Fitting a Nanobody to a Rhodobacterales Oxidoreductase

An arginine stands on a helix of this Rhodobacterales oxidoreductase, offering a charged tip and a long hydrocarbon stem beside a patch of nonpolar side chains. What should a nanobody set against such a surface? Every structure and outcome here is computed; nothing has been measured.

Target: MSLLIVDTLPEALAPDTALAAIDLGAPELRIAFPAFSDGRGFSLASILRRAGYAGRLIASGDLIPDQYRMALRAGFDAVEVSADKAARCNWEGWLARNPLPAQSYQSRLRATA

Starting nanobody: QVQLQESGGGLVQAGGSLRLSCAASGSIDDIDAMGWYRQAPGKEREFVAGIAADIFTEYADSVKGRFTISRDNAKNTVYLQMNSLKPEDTAVYYCAVIDLKAFIRGSLGPEDVDYWGQGTQVTVSS

This is the structural model for those sequences.
Amino acid sequence: MSLLIVDTLPEALAPDTALAAIDLGAPELRIAFPAFSDGRGFSLASILRRAGYAGRLIASGDLIPDQYRMALRAGFDAVEVSADKAARCNWEGWLARNPLPAQSYQSRLRATA
Amino acid sequence: QVQLQESGGGLVQAGGSLRLSCAASGSIDDIDAMGWYRQAPGKEREFVAGIAADIFTEYADSVKGRFTISRDNAKNTVYLQMNSLKPEDTAVYYCAVIDLKAFIRGSLGPEDVDYWGQGTQVTVSS
């Protein structure tokens, strides 16, 4: 799982997006995290993975470093934060002290099979 | 094997409320989406409400704003709170485990149900 730092957050699926509106054929989906205390994005990612979504999942928005392992467990391939958020939370410093596998969800799934 | 046991049905006057419960047992680790269907006499079984991951809900148009589905944190029990009941709501209500892929697609016909409960009668008198 990787960290993406951007100046402006791209458009992302709201965590309450109707499930029928989600394109499971898309190669990549972004799930918005409007606040770090909002756990709905982890539930959405977990549901998509259990339904067999094989594409890239990005957790995008107001995430703190303490949530990096939660995002990994929910099936995300990346966490995406603004440059301001990354600086305020010292995201890069945290990852340097807490190295995790950079493997994609699909690679992690194959490695455990 | 999943077993579903409904409770909370009964007779109520129009405008009244009932709360249905459904307890799941057996192979519960694979249950992701659960819901309620109903069958009135002479009609086909129809979708009423469904829930996945405790927060992703769907409702039939005829019950929106009146019925609320919820699920406990253990994901073994779902509830249907039925308010402002009408005589048209009279039916046998069935708890169901719904195929997750079908639920996500919005395909909520009875053919997409993996397991059914035995049903509980709800009768709304005018």
């Amino acid at each position: 799982m990787s960290l993406l730092i951007v100046d402006t957050l791209p458009e992302a699926l709201a965590p309450d997006t109707a499930l029928a509106a989600i394109d499971l054929g898309a190669p990549e989906l972004r799930i918005a995290f409007p606040a770090f205390s909002d756990g709905r994005g982890f539930s959405l990612a977990s549901i998509l993975r259990r339904a067999g979504y094989a594409g890239r999942l990005i957790a995008s928005g107001d995430l703190i470093p303490d949530q990096y392992r939660m995002a990994l467990r929910a099936g995300f391939d990346a966490v995406e934060v603004s440059a301001d958020k990354a600086a305020r939370c010292n995201w890069e410093g945290w990852l340097a002290r807490n190295p995790l596998p950079a493997q994609s969800y699909q690679s992690r799934l194959r490695a455990t099979a | 094997q999943v077993q579903l046991q409904e409770s909370g049905g009964g007779l109520v006057q129009a405008g009244g409320s009932l709360r249905l419960s459904c307890a799941a047992s057996g192979s519960i680790d694979d249950i992701d989406a659960m819901g309620w269907y109903r069958q009135a006499p002479g009609k086909e079984r129809e979708f009423v409400a469904g829930i996945a991951a405790d927060i992703f809900t769907e409702y039939a148009d005829s019950v929106k704003g009146r019925f609320t589905i919820s699920r406990d944190n253990a994901k073994n029990t779902v509830y249907l709170q039925m308010n402002s009941l009408k005589p048209e709501d009279t039916a046998v209500y069935y708890c169901a485990v719904i195929d997750l892929k079908a639920f996500i697609r919005g395909s909520l016909g009875p053919e997409d149900v993996d397991y059914w409960g035995q049903g509980t009668q709800v009768t709304v008198s005018s």

Numbering is sequential along each chain, with no antibody scheme, and all edits are in the binder. Initially, CDR1 meets target Arg50, CDR2 reaches target Leu19 and the stretch from Arg40 to Ile47, and CDR3 covers target Leu19, Leu24, Ile47, Arg50 and Ala51. This design is the current lead.

Does p.Arg105Lys bring about stronger predicted binding than that of the current lead?

Result: No, the two are about level. Either positive side chain in CDR3 only grazes target Ala20, so there is probably little to gain or lose. Arginine stays.

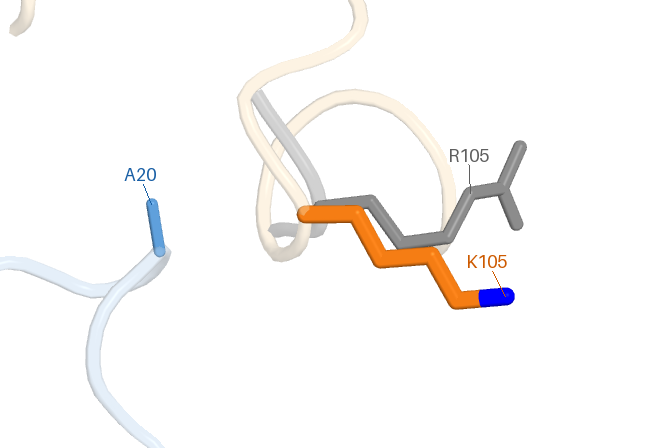
The p.Arg105Lys edit near target Ala20, with the old side chain gray, the new one orange and the target blue. Throughout, dashed lines are the polar contacts of just the one model drawn; the discussion ignores those that don't recur across predictions.

Does modelled binding rise after p.Asp29Met/p.Ile55Leu/p.Phe56His?

Result: No, it falls. In the current lead, Asp29 makes a backbone hydrogen bond to target Arg50, Ile55 meets target Arg40, and Phe56 covers target Leu19, Ser43 and Leu44. The mutant cannot be placed reliably. Polar histidine may suit those leucines poorly, but any of the edits could be responsible.

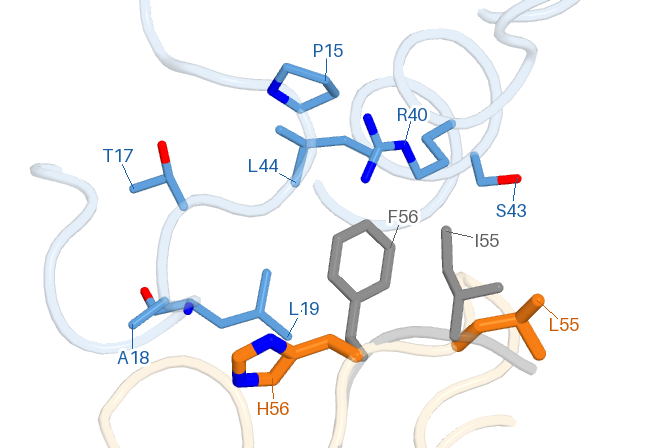
Edits p.Phe56His/p.Ile55Leu, overlaid on the earlier pose, near target Leu19, Arg40 and Leu44.

Is the p.Lys101Phe/p.Phe103Ile mutant expected to bind more tightly than the current lead?

Result: No, less tightly. These CDR3 edits replace Lys101, against target Ala51, and Phe103, against target Leu19. Crowding at the first or loss of a ring at the second could matter, though no dependable complex emerges to tell us.

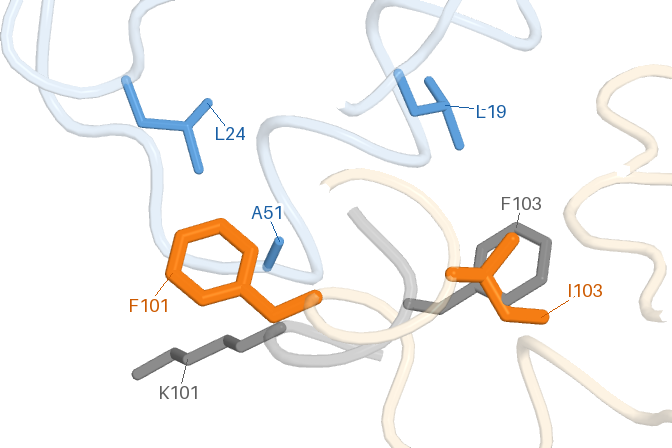
Edits p.Lys101Phe/p.Phe103Ile, overlaid on the earlier pose, near target Leu19, Leu24 and Ala51.

Does p.Asp30Gln bring about stronger computed binding?

Result: Yes, it strengthens, and this mutant becomes the current lead. CDR1 loses a negative charge, yet both residues merely brush target Arg50. The contacts do not explain the gain.

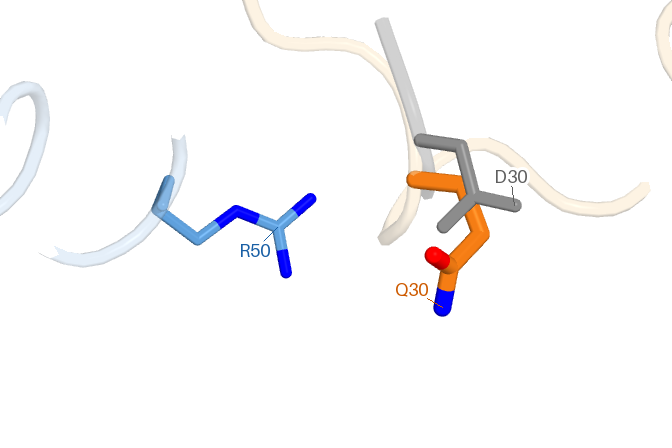
The p.Asp30Gln edit near target Arg50.

Does predicted binding rise after p.Gln30Asp/p.Ala52Val/p.Phe56Leu/p.Ile104Met?

Result: Yes, it rises, and all four edits carry forward, including the return to Asp30. Val52 rests on target Ile47, which alanine scarcely reached, and Met104 adds target Ala51 to its position's contacts with Leu19 and Ile47. The smaller Leu56 keeps only target Leu44, while neighbouring Ile55 gains Leu44 and Ile47. CDR1 loses some contact with target Arg50. Better nonpolar packing plausibly outweighs the losses, though this mutant isolates no edit.

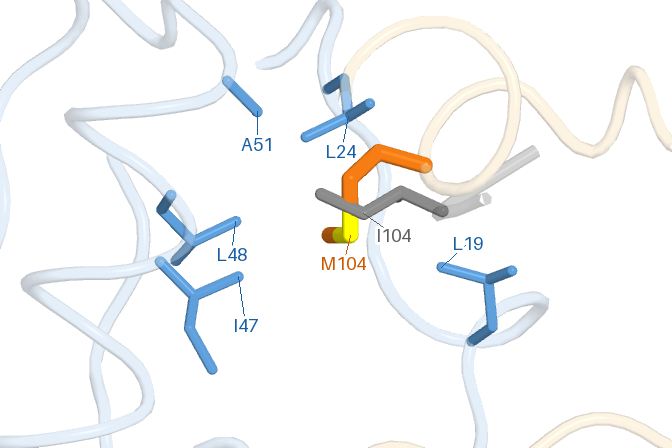
The p.Ile104Met edit among target Leu19, Ile47 and Ala51.

Is the p.Val52Pro/p.Ile55Leu/p.Lys101Asn mutant predicted to bind more tightly?

Result: No, far less tightly. It alters Val52 on target Ile47, Ile55 along the target helix, and Lys101 on target Ala51, and its placement is uncertain. Proline might distort the CDR2 backbone, but the other edits may also spoil the fit.

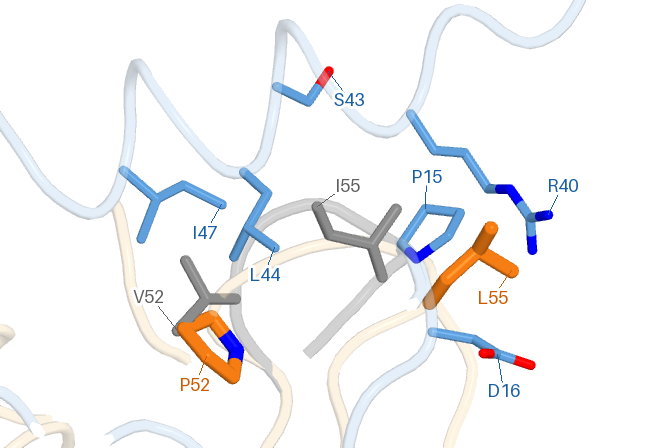
Edits p.Ile55Leu/p.Val52Pro, overlaid on the earlier pose, near target Arg40, Leu44 and Ile47.

Does p.Asp32Gln/p.Phe103Tyr/p.Asp112Asn produce stronger modelled binding?

Result: Yes, it does, giving a new current lead. Gln32 gives up aspartate's salt bridge to target Arg50, and binder Asp29 forms one instead. Tyr103 keeps a ring against target Leu19, while position 112 has no lasting contact before or after. The credit cannot be divided.

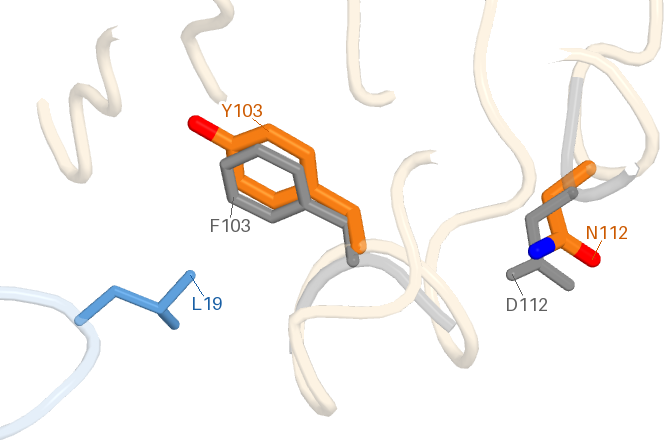
Edits p.Phe103Tyr/p.Asp112Asn with target Leu19.

Does computed binding rise after p.Asp29Glu/p.Asp54Glu/p.Leu56Phe/p.Leu100Ser?

Result: No, it falls steeply. The salt-bridging Asp29 and peripheral Asp54 lengthen, Leu56 grows beside target Leu44, and no convincing arrangement is found. Small, polar serine probably cannot replace Leu100 against target Ile47, Arg50 and Ala51, although it is only one suspect.

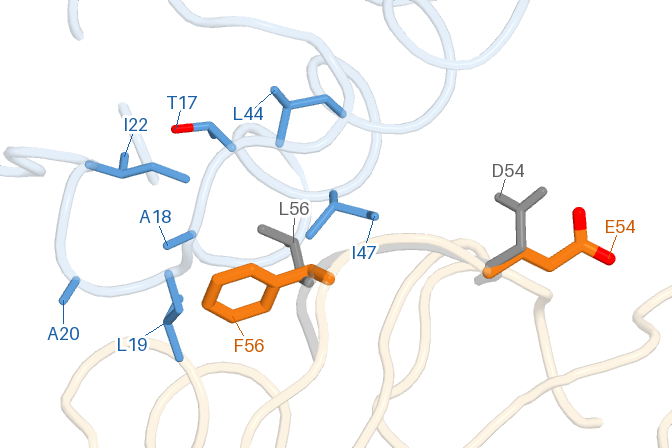
Edits p.Leu56Phe/p.Asp54Glu, overlaid on the earlier pose, near target Leu19, Leu44 and Ile47.

Should we expect the p.Val52Ala/p.Asp54Phe/p.Lys101Leu mutant to bind more tightly?

Result: No, much less tightly. Position 52 shrinks beside target Ile47, and charged residues near target Arg40 and Ala51 turn nonpolar. Without a trustworthy structure, the cause remains open.

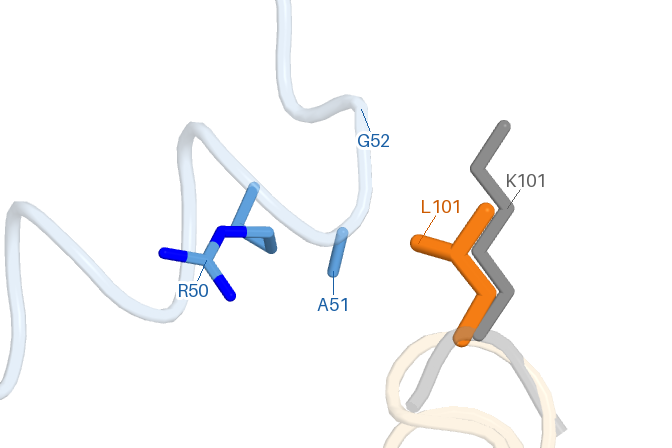
The p.Lys101Leu edit, overlaid on the earlier pose, near target Arg50, Ala51 and Gly52.

Does p.Met104Ile bring about stronger predicted binding?

Result: No, it weakens greatly. Met104 spans target Leu19, Ile47 and Ala51; isoleucine keeps Ala51 and finds Leu24 but loses the others. This lone edit shows that methionine matters here, probably because its flexible, unbranched chain fits between those target residues.

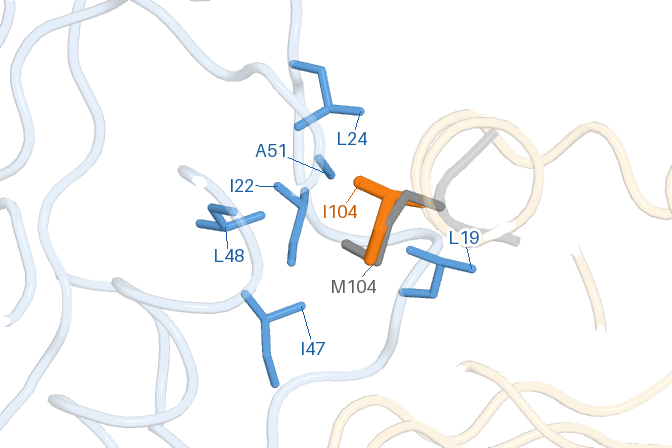
The p.Met104Ile edit among target Leu19, Leu24, Ile47 and Ala51.

Does modelled binding rise after p.Ile31Leu/p.Met104Trp?

Result: No, it drops sharply. In the current lead, Ile31 lies against target Ser46, Ile47 and Arg50; the mutant's contacts cannot be assigned with confidence. Tryptophan may be too bulky for methionine's space.

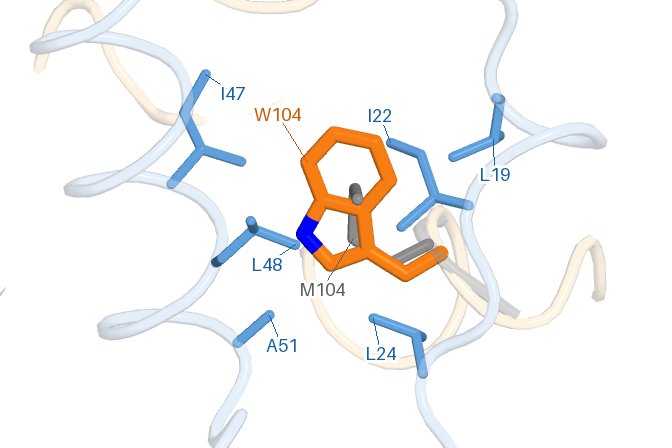
The p.Met104Trp edit, overlaid on the earlier pose, among target Leu19, Ile47 and Ala51.

Is the p.Ile31Leu/p.Arg105Lys mutant computed to bind more tightly?

Result: Yes, more tightly, and it becomes the current lead. Leu31 retains target Ser46 and Arg50 but releases Ile47, while Lys105 just skims target Leu24. These contacts leave the gain unexplained. Since Leu31 is tolerated here, tryptophan looks the likelier cause of the previous loss.

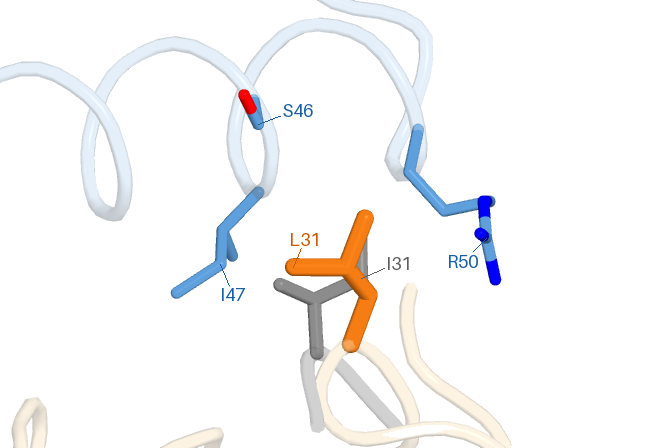
The p.Ile31Leu edit beside target Ser46, Ile47 and Arg50.

Does p.Ile55Met/p.Leu56Ile yield stronger predicted binding?

Result: No, it weakens. Met55 keeps the same helix partners, Ile56 adds target Leu19 and Ile22, and binder Thr57 gains a backbone hydrogen bond to target Leu19. Binder Leu31 trades target Ser46 for Ile47. No cause stands out, and a wider footprint need not be a better one.

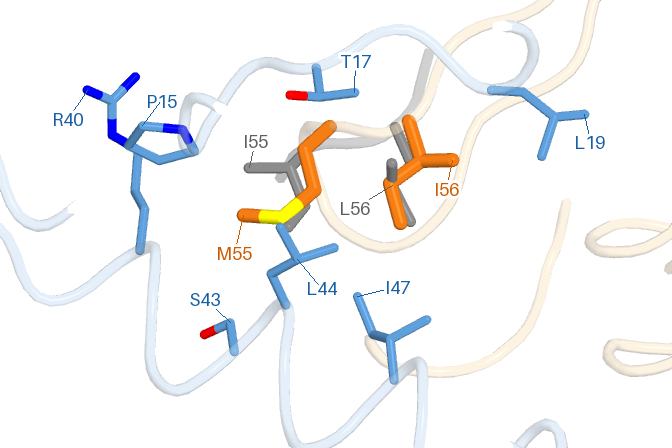
Edits p.Ile55Met/p.Leu56Ile near target Leu19, Arg40, Leu44 and Ile47.

Does expected binding rise after p.Asp29Asn/p.Leu100Gln?

Result: No, it falls a long way. Asparagine lacks the charge that pairs with target Arg50, and glutamine brings a polar amide where Leu100 covered target Ile47, Arg50 and Ala51. Either could hurt, and the model settles on no clear complex.

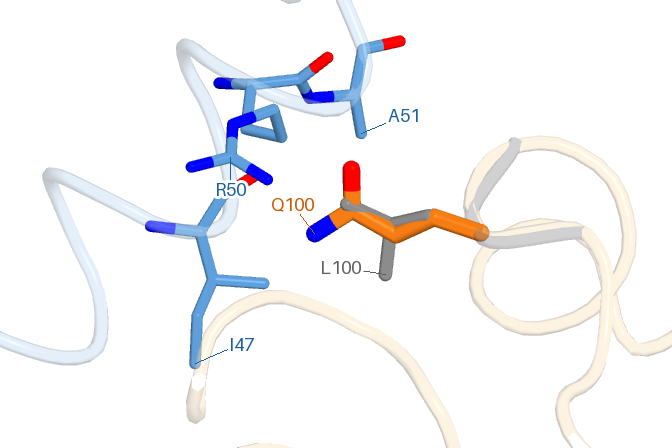
The p.Leu100Gln edit, overlaid on the earlier pose, beside target Ile47, Arg50 and Ala51.

Is the p.Val52Ile/p.Met104Phe mutant predicted to bind more tightly?

Result: No, far less tightly. Ile52 still meets target Ile47, and Phe104 adds target Leu24 and Leu48 to methionine's partners. Both residues are larger, so crowding is plausible, though the contacts alone do not show it.

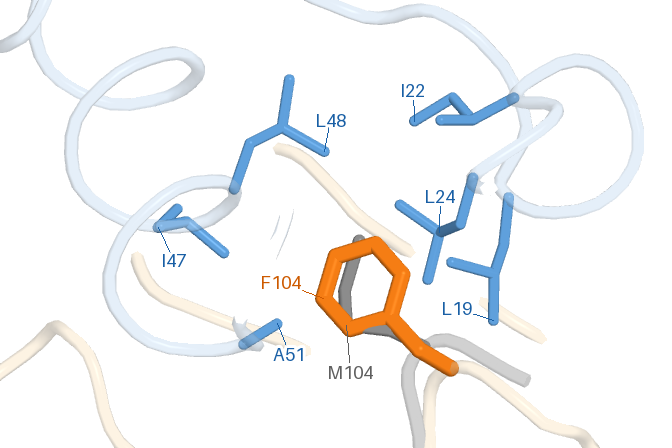
The p.Met104Phe edit among target Leu19, Leu24, Ile47, Leu48 and Ala51.

Does p.Ala53Gly/p.Tyr103Val/p.Lys105Gly bring about stronger computed binding?

Result: No, it weakens severely. Val103 hardly reaches target Leu19, on which tyrosine rested. The glycines replace residues with only glancing contacts, but might loosen their loops.

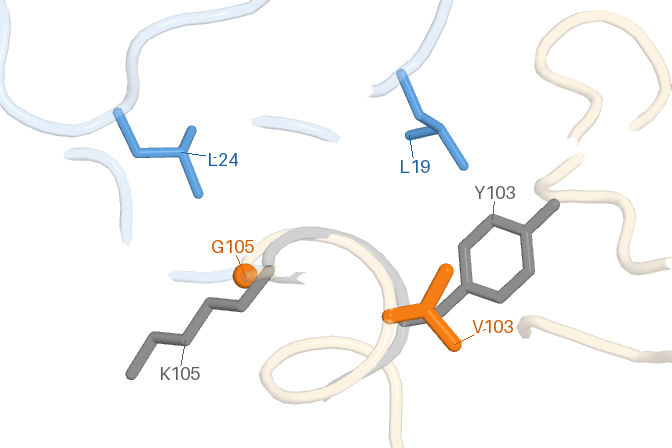
Edits p.Tyr103Val/p.Lys105Gly near target Leu19 and Leu24.

Does modelled binding rise after p.Tyr103Ile?

Result: No, it falls heavily. Ile103 still touches target Leu19, while binder Leu56 shifts from target Ile47 to Ile22. Nonpolar contact alone seems insufficient at 103; a flat ring may cover the target leucine better.

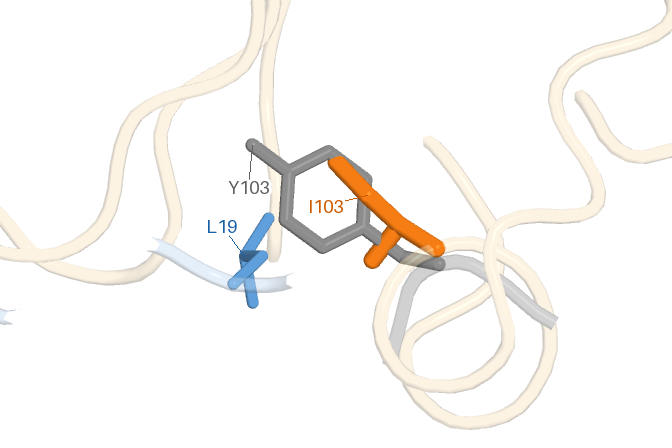
The p.Tyr103Ile edit beside target Leu19.

Is the p.Tyr103Asn mutant expected to bind more tightly?

Result: No, far less tightly. Short, polar asparagine replaces the ring on target Leu19, and the nanobody has no reliable placement. This too fits a preference for an aromatic side chain.

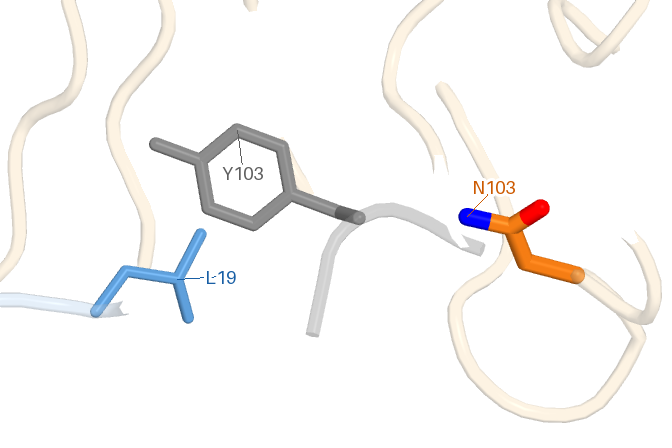
The p.Tyr103Asn edit, overlaid on the earlier pose, beside target Leu19.

The best design overall is therefore the current lead, carrying p.Ile31Leu/p.Asp32Gln/p.Ala52Val/p.Phe56Leu/p.Phe103Tyr/p.Ile104Met/p.Arg105Lys/p.Asp112Asn. It is predicted to bind far better than the start, with a confidently modelled interface.

Final nanobody: QVQLQESGGGLVQAGGSLRLSCAASGSIDDLQAMGWYRQAPGKEREFVAGIVADILTEYADSVKGRFTISRDNAKNTVYLQMNSLKPEDTAVYYCAVIDLKAYMKGSLGPENVDYWGQGTQVTVSS

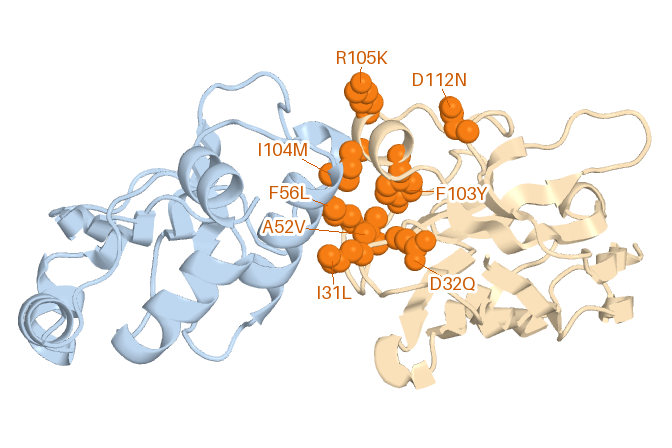
The final complex, with the target pale blue, the binder pale orange and side chains that differ from the start as orange spheres.

What, then, does this target want? The predictions favor closely fitted nonpolar cover for its Leu19, Leu44, Ile47 and Ala51. The clearest evidence is in the binder's CDR3: flexible methionine at 104 and an aromatic ring at 103, here tyrosine. Combined edits suggest, less firmly, keeping Leu100 and Lys101, the aliphatic Val52, Ile55 and Leu56 along the target helix, and Leu31 with acidic Asp29 at target Arg50.

The predictions argue against removing the ring at 103, placing isoleucine or probably a bulky aromatic at 104, and, more tentatively, making position 100 polar. They give no reason to chase extra contacts for their own sake.